Side chain swaps in a nanobody against a UPF0033 protein

The surface this nanobody covers is mostly helical, a patch where oily side chains lie among charged arginine, lysine and glutamate residues. It belongs to our target, a UPF0033 domain-containing protein from Sulfolobaceae. All structures and binding effects here are computed, and it would take experiments to confirm them.

The target sequence: MKVIKTNEVCPVVILKVMREWRTVSGEEELMVRTPWEAVTQELEKWCNETGNQYLGYTKENGEFVIRLKLRR

The starting nanobody: EVQLVESGGGLVQPGGSLTLSCAASGSISDFFLMAWYRQAPGKKRELVAGIMSNKFTIYMDSVKGRFTISRDNAKNSVYLQMNSLRAEDTAVYYCAAFPWNPDTPDYWGQGTLVTVSS

A model of the two together, with the target as the first chain:
Amino acid sequence: MKVIKTNEVCPVVILKVMREWRTVSGEEELMVRTPWEAVTQELEKWCNETGNQYLGYTKENGEFVIRLKLRR
Amino acid sequence: EVQLVESGGGLVQPGGSLTLSCAASGSISDFFLMAWYRQAPGKKRELVAGIMSNKFTIYMDSVKGRFTISRDNAKNSVYLQMNSLRAEDTAVYYCAAFPWNPDTPDYWGQGTLVTVSS
């Protein structure tokens, strides 16, 4: 499982997720660790718009730990 | 092998508008993302806006509400409508294309200069 840990703003995080999505063969889980709550909302929206699965998030040590299932 | 050619740059006063165009030599349906980046003198290249093949759009916060990215698959072109321009928007603007095929490298144009000045 690949992990993206970043404090970057929402659009840059989405771009990083898209770049990882390009490399997916079949189906892979991706974890995103971010301090920004807005990223949880934008990634859910992105998943809904692209047909990828949003698995939700937990909060650990001041971070949002988001899990996605990417399909290609 | 896709070539990207940007156009529409120029000198404009603050508050003005410009439309940038990016013409691709091949089908833009081969890309999951088309994007505009910019690089101001002495600064790193930064994402401005992107549009996916399914028309999902992303924007930097500093340009939201002022810039609009769009695509025309029939003309293999992507556009950036820039309104309410500010001095800080001065940069060389680059078109980028990100292929669906992971074995194909990303494509970049040569850039078009936008200068916002009195």

Numbering runs sequentially along each chain and follows no antibody scheme. At the start, the binder's CDR1 loop sits over target Met18, CDR2 reaches from target Ile14 to the helix bearing Trp46 and Glu49, and CDR3 meets target Arg19, Trp21 and Arg22. Every swap is in the binder, and each variant is built from and ranked against the current lead, initially the starting design.

Binder Phe32 in CDR1 rests against target Met18, Arg19 and Arg22, while Pro102 in CDR3 also leans on Arg22. Does the Phe32Ile/Pro102Glu variant lose or gain affinity?

Result: It loses predicted affinity, and the lead stays. No reliable binding arrangement emerges. Isoleucine may fit poorly where the ring was, or CDR3 may miss its rigid proline, but the two effects cannot be separated.

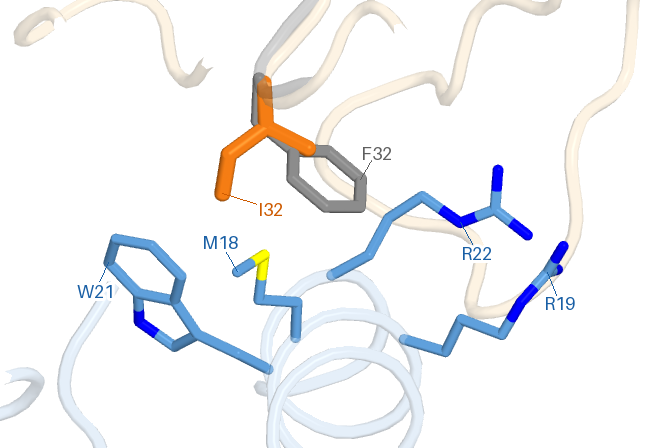
Phe32Ile is overlaid on the earlier pose beside target Met18, Arg19, Trp21 and Arg22, with the old side chain gray, the new one orange and the target residues blue. The close-ups each come from a single predicted structure, whose polar contacts are dashed; the discussion ignores those that don't recur across predictions.

Pro99 in CDR3 only grazes target Arg22. How does Pro99Tyr rate as a change to binding?

Result: Most likely harmful, by the prediction, so it is dropped. The variant's position on the target is uncertain. Proline restricts the backbone, so it may help shape this loop despite making little contact itself.

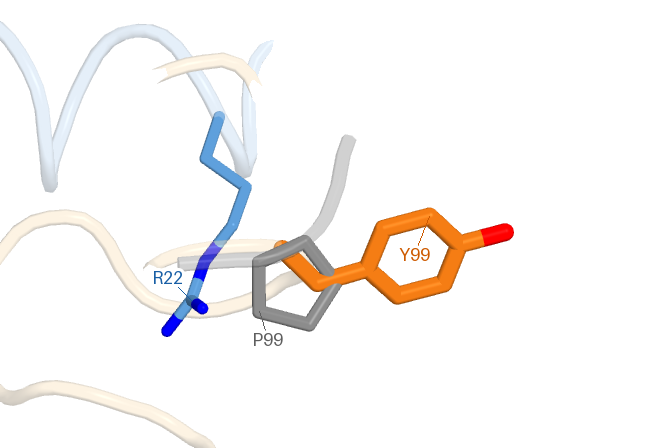
Pro99Tyr is overlaid on the earlier pose beside target Arg22.

Binder Phe32 lies against target Met18, Arg19 and Arg22, and Tyr59 in CDR2 just brushes target Pro11. Does Phe32Leu/Tyr59Ala strengthen or weaken the complex?

Result: It strengthens the modelled complex and becomes the current lead. Leu32 packs against target Met18, Trp21 and Arg22, while Ala59 still only brushes Pro11. Elsewhere, binder Met60 gains contact with target Val12, and binder Met52 loses target Trp21. Leucine may suit this oily patch, or removing the tyrosine ring may let its neighbour settle closer. Either swap could be responsible.

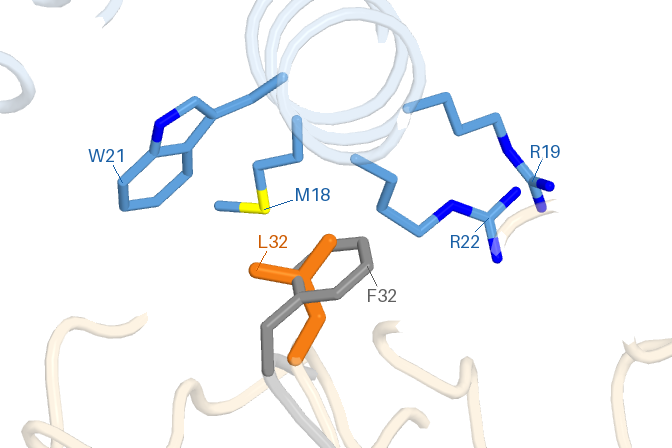
Phe32Leu is shown with target Met18, Arg19, Trp21 and Arg22.

Ile58 in CDR2 makes a hydrophobic contact with target Ile14. Does Ile58Glu reduce affinity?

Result: Yes, predicted affinity falls, and Ile58 stays. The binder adopts a different pose, with Glu58 against target Val9 and Pro11 and hydrogen bonded to the backbone of Cys10. That bond probably cannot repay the loss of the Ile14 contact and the cost of bringing a charge onto a nonpolar surface.

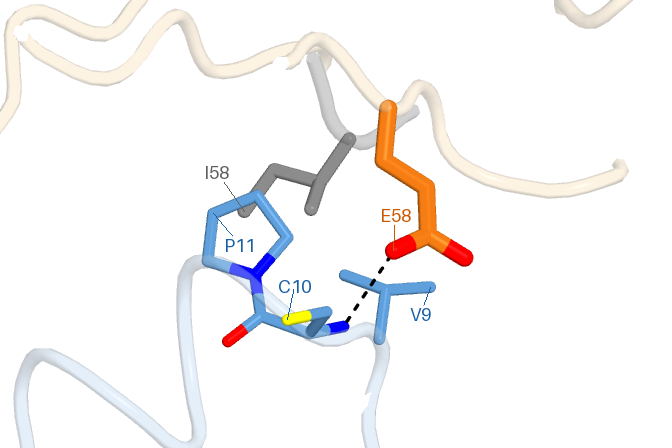
Ile58Glu is shown with target Val9, Cys10 and Pro11, with the old binder overlaid on the new pose.

Leu33 in CDR1 presses on target Met18. Does Leu33Met favour or disfavour binding?

Result: It strongly disfavours predicted binding and is set aside. The modelling finds no dependable placement for the binder. Methionine is also hydrophobic, but it is unbranched and more flexible, which suggests that this site depends on leucine's shape.

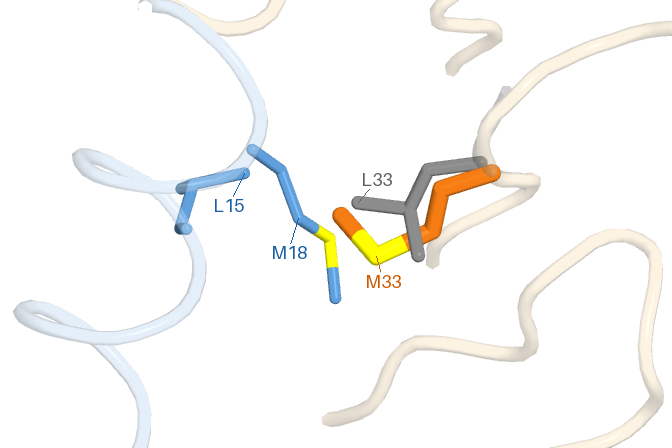
Leu33Met is overlaid on the earlier pose beside target Leu15 and Met18.

Binder Leu33 and Ile58 cover target Met18 and Ile14 respectively, a helical turn apart. Does the Leu33His/Ile58Val variant bind more tightly than the current lead?

Result: No, computed binding is far weaker, and neither swap is kept. The new contacts are too uncertain to describe. Histidine brings a polar ring to an oily site and valine shortens the reach toward target Ile14, so both could contribute.

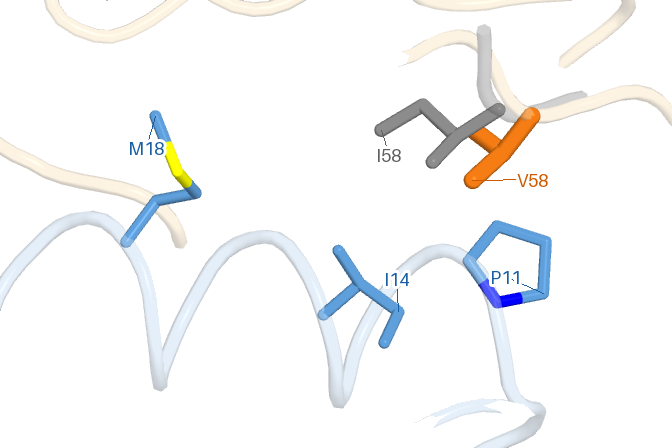
Ile58Val is shown with target Pro11, Ile14 and Met18.

Asn54 in CDR2 hydrogen bonds to the backbone of target Glu49, and Trp100 in CDR3 lies against target Trp21, Arg22 and Arg72. Is affinity lost or gained with Asn54Tyr/Trp100Glu?

Result: The prediction is a loss, so the lead stands. Tyr54 finds no lasting contact, while Glu100 forms a salt bridge with target Arg72. Binder Leu47 picks up target Val12 and binder Met52 regains target Trp21, but binder Leu32 loses target Met18. The salt bridge may be too little compensation for a backbone hydrogen bond and a broad aromatic surface.

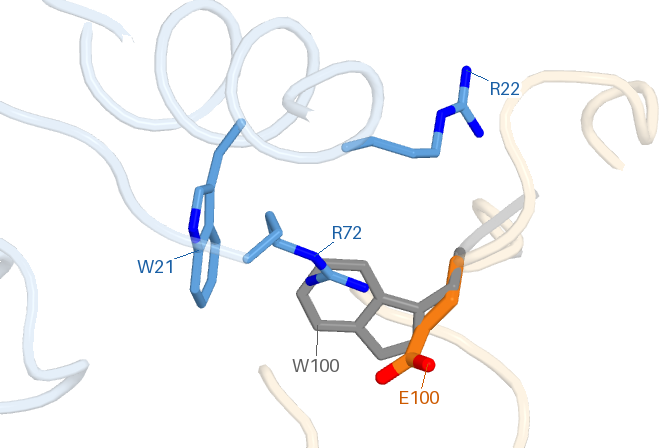
Trp100Glu is shown with target Trp21, Arg22 and Arg72.

Thr104 in CDR3 has no consistent contact with the target. How should we rate Thr104Glu?

Result: Most likely beneficial, according to the computation, and this variant becomes the current lead. Glu104 makes no lasting contact either, though binder Ile58 now also reaches target Pro11. The contacts offer no direct explanation. One possibility is that the negative charge complements the target's arginines from a distance.

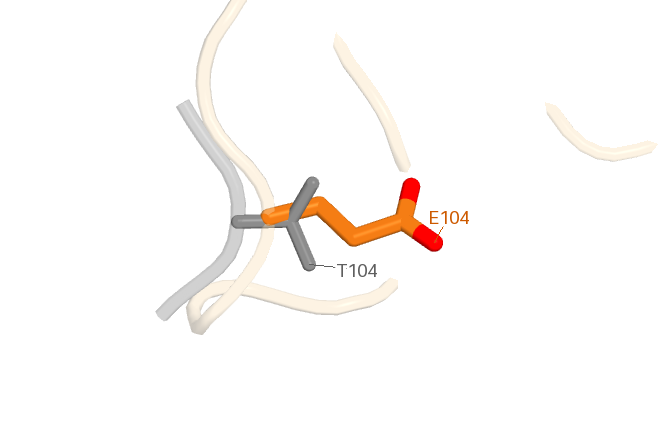
Thr104Glu is shown with no target residue close enough to draw.

Binder Asn54 holds the backbone of target Glu49, and binder Ala59 lightly touches target Pro11. Does Asn54Ser/Ala59Tyr make the complex stronger or weaker?

Result: Much weaker in the prediction, so the lead is unchanged. Ser54 only skims target Glu49 and Thr50, and Tyr59 hardly meets Pro11. Binder Met60 loses the contacts it has in the lead with target Val9 and Pro11, and binder Pro102 loses target Arg22. Serine may be too short for the hydrogen bond, while tyrosine may disturb the packing next door.

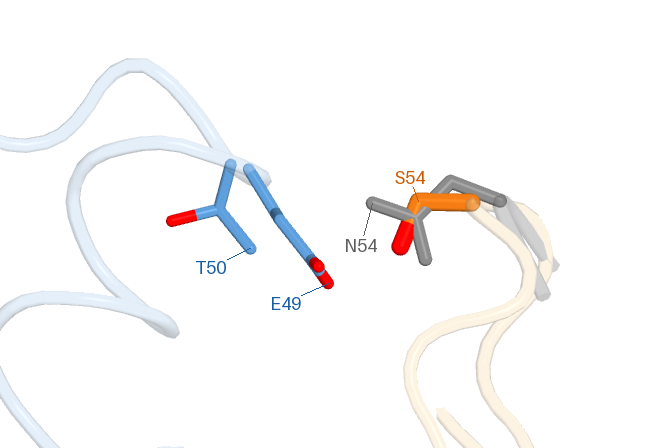
Asn54Ser is shown with target Glu49 and Thr50.

In the current lead's CDR3, Phe98 rests on target Leu15 and Asn101 grazes target Arg22. Does Phe98Glu/Asn101Phe lower affinity?

Result: Yes, predicted affinity drops sharply, and the pair is discarded. No well-defined complex emerges. Glutamate might seem a match for the nearby target arginines, but it could be costly beside a leucine, and the added phenylalanine could upset the loop.

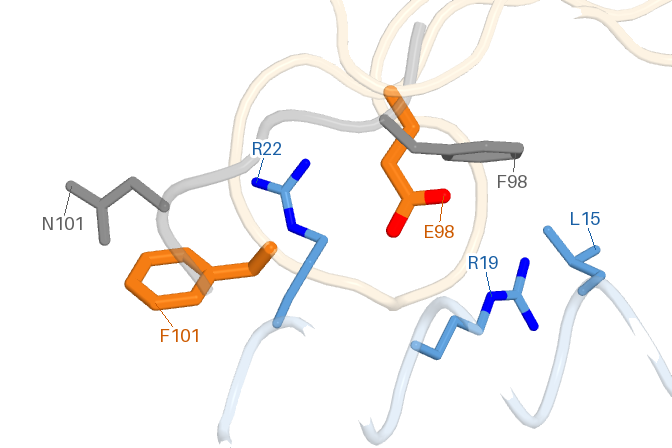
Phe98Glu/Asn101Phe is shown with target Leu15, Arg19 and Arg22.

Binder Ala59 and Asn101 make only glancing contact, with target Pro11 and Arg22 respectively. Is binding favoured or disfavoured by Ala59Tyr/Asn101Ser?

Result: Modelled binding is heavily disfavoured, and the lead stays. Both new residues remain marginal contacts. Binder Ile58 loses target Pro11 while binder Met52 gains target Trp21, small shifts that hardly explain so large a drop. Both variants that restore Tyr59 fare badly, which hints that alanine is preferable, though neither tests that swap alone.

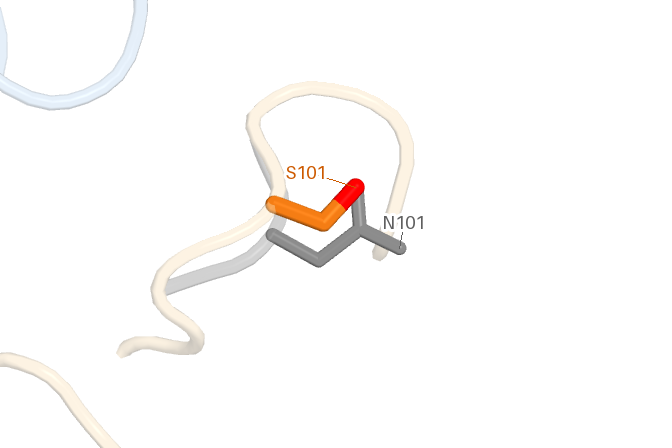
Asn101Ser is shown with no target residue close enough to draw.

Phe56 in CDR2 spreads across target Lys45, Trp46 and Glu49. Does the Phe56Val variant bind more tightly than the current lead?

Result: No, binding is expected to be far weaker, and Phe56 stays. The binder cannot be placed with confidence. Valine is probably too small to replace a ring that spans a tryptophan and the carbon stems of two charged side chains.

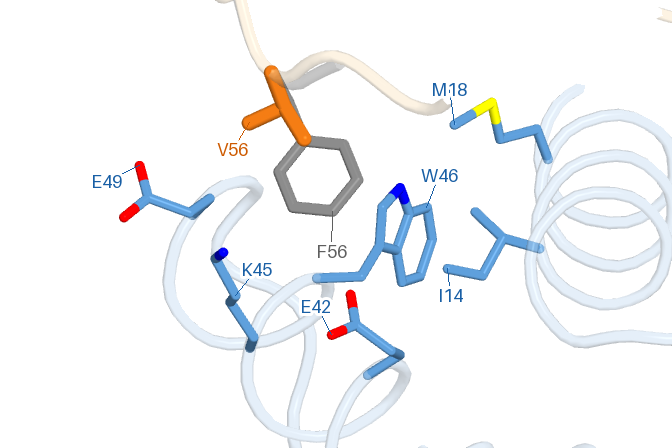
Phe56Val is overlaid on the earlier pose beside target Ile14, Met18, Lys45, Trp46 and Glu49.

Met52 in CDR2 nestles against target Met18 and Thr50, and Asp106 in CDR3 forms a salt bridge with target Arg19. Does Met52Ser/Asp106Tyr lose or gain affinity?

Result: It loses a great deal of predicted affinity and is not kept. Its binding geometry is unresolved. The pair removes both hydrophobic bulk and a complementary charge, and either loss could matter.

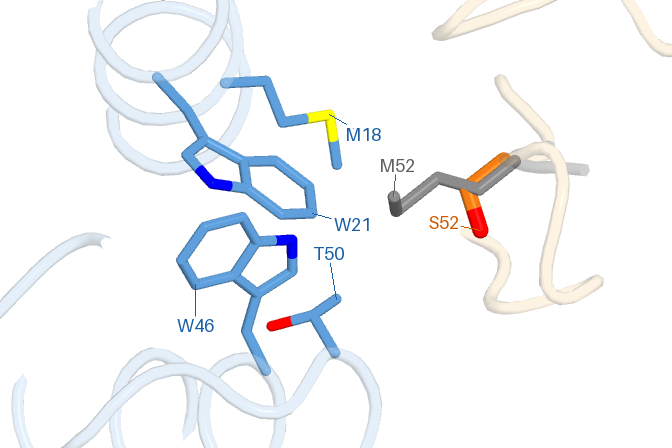
Met52Ser is overlaid on the earlier pose beside target Met18, Trp21, Trp46 and Thr50.

The ring of binder Phe56 covers target Lys45, Trp46 and Glu49. How does Phe56Gln rate as a modification?

Result: Most likely very harmful to computed binding, so the lead holds. No trustworthy pose is found. Glutamine reaches farther than valine but is polar, and together the two variants suggest that this position needs a broad nonpolar face.

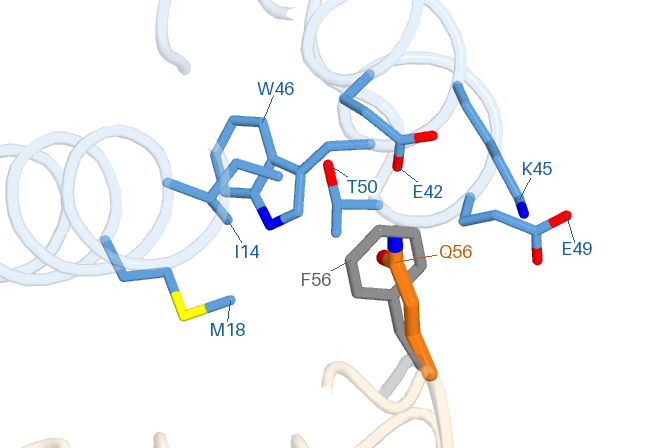
Phe56Gln is overlaid on the earlier pose beside target Met18, Lys45, Trp46, Glu49 and Thr50.

Binder Met52 contacts target Met18 and Thr50, while binder Ile58 sits on target Pro11 and Ile14. Does Met52Glu/Ile58Gly strengthen or weaken the complex?

Result: It greatly weakens the predicted complex and is dropped. There is no reliable structure from which to read contacts. A charge beside target Met18 is plausibly costly, and glycine leaves no side chain to cover Pro11 and Ile14.

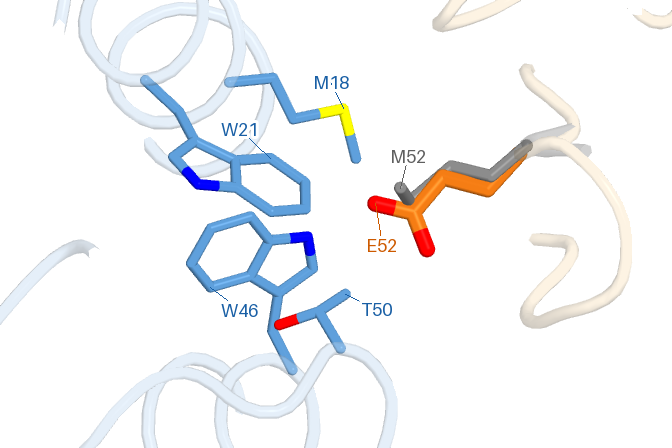
Met52Glu is overlaid on the earlier pose beside target Met18, Trp21, Trp46 and Thr50.

Binder Phe98 leans on target Leu15. Does Phe98Ile reduce affinity?

Result: No, predicted affinity rises substantially, and the variant takes the lead. Ile98 packs against target Arg19. A compact, branched side chain may fit along the arginine's carbon stem better than a ring does. Phe98 also touches Arg19 in the starting design, so the contact alone does not explain the gain.

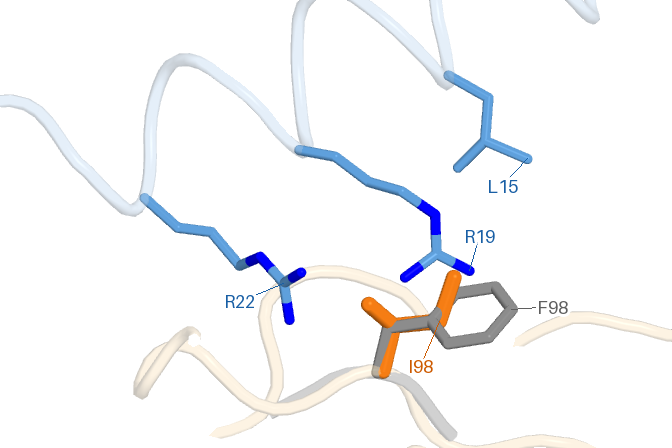
Phe98Ile is shown with target Leu15, Arg19 and Arg22.

The best design overall carries Phe32Leu/Tyr59Ala/Phe98Ile/Thr104Glu. It ranks far above the start in predicted binding, and its interface is modelled with confidence.

Its sequence: EVQLVESGGGLVQPGGSLTLSCAASGSISDFLLMAWYRQAPGKKRELVAGIMSNKFTIAMDSVKGRFTISRDNAKNSVYLQMNSLRAEDTAVYYCAAIPWNPDEPDYWGQGTLVTVSS

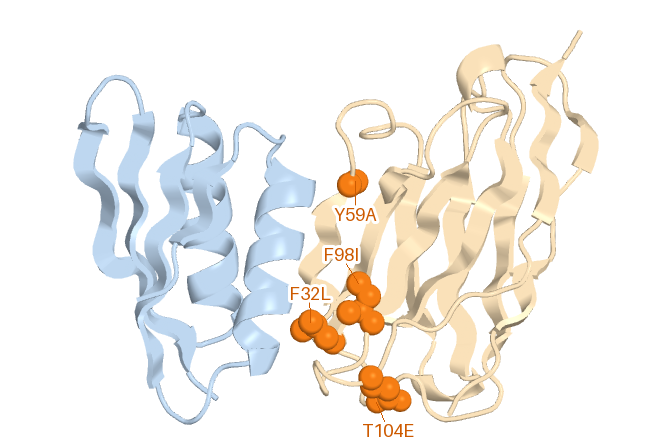
The whole final complex is shown with the target pale blue, the binder pale orange and the side chains that differ from the start as orange spheres.

Against this target, the predictions favour a closely fitted hydrophobic centre. Binder Leu32, Leu33, Met52 and Phe56 surround target Met18, with Phe56 extending over Lys45, Trp46 and Glu49. Binder Leu47, Ile58 and Met60 cover the patch around target Pro11. Single swaps give the clearest support for leucine at binder position 33, a large nonpolar ring at 56 and isoleucine at both 58 and 98. The evidence for Leu32 and Ala59 comes only from paired swaps.

Around that centre, the favoured design keeps binder Asn54 bonded to the backbone of target Glu49, binder Trp100 against target Trp21, Arg22 and Arg72, and binder Asp106 paired with target Arg19. Two CDR3 prolines meet target Arg22, Pro99 through a backbone hydrogen bond and Pro102 through packing, while Glu104 in the same loop helps without a steady contact.

The predictions argue against shrinking the binder's Phe56, replacing its Pro99 with a bulky ring or putting polar and charged groups on its hydrophobic contacts. They also favour choosing nonpolar residues by shape: Leu33Met and Phe98Ile both look conservative, yet they move computed binding far in opposite directions.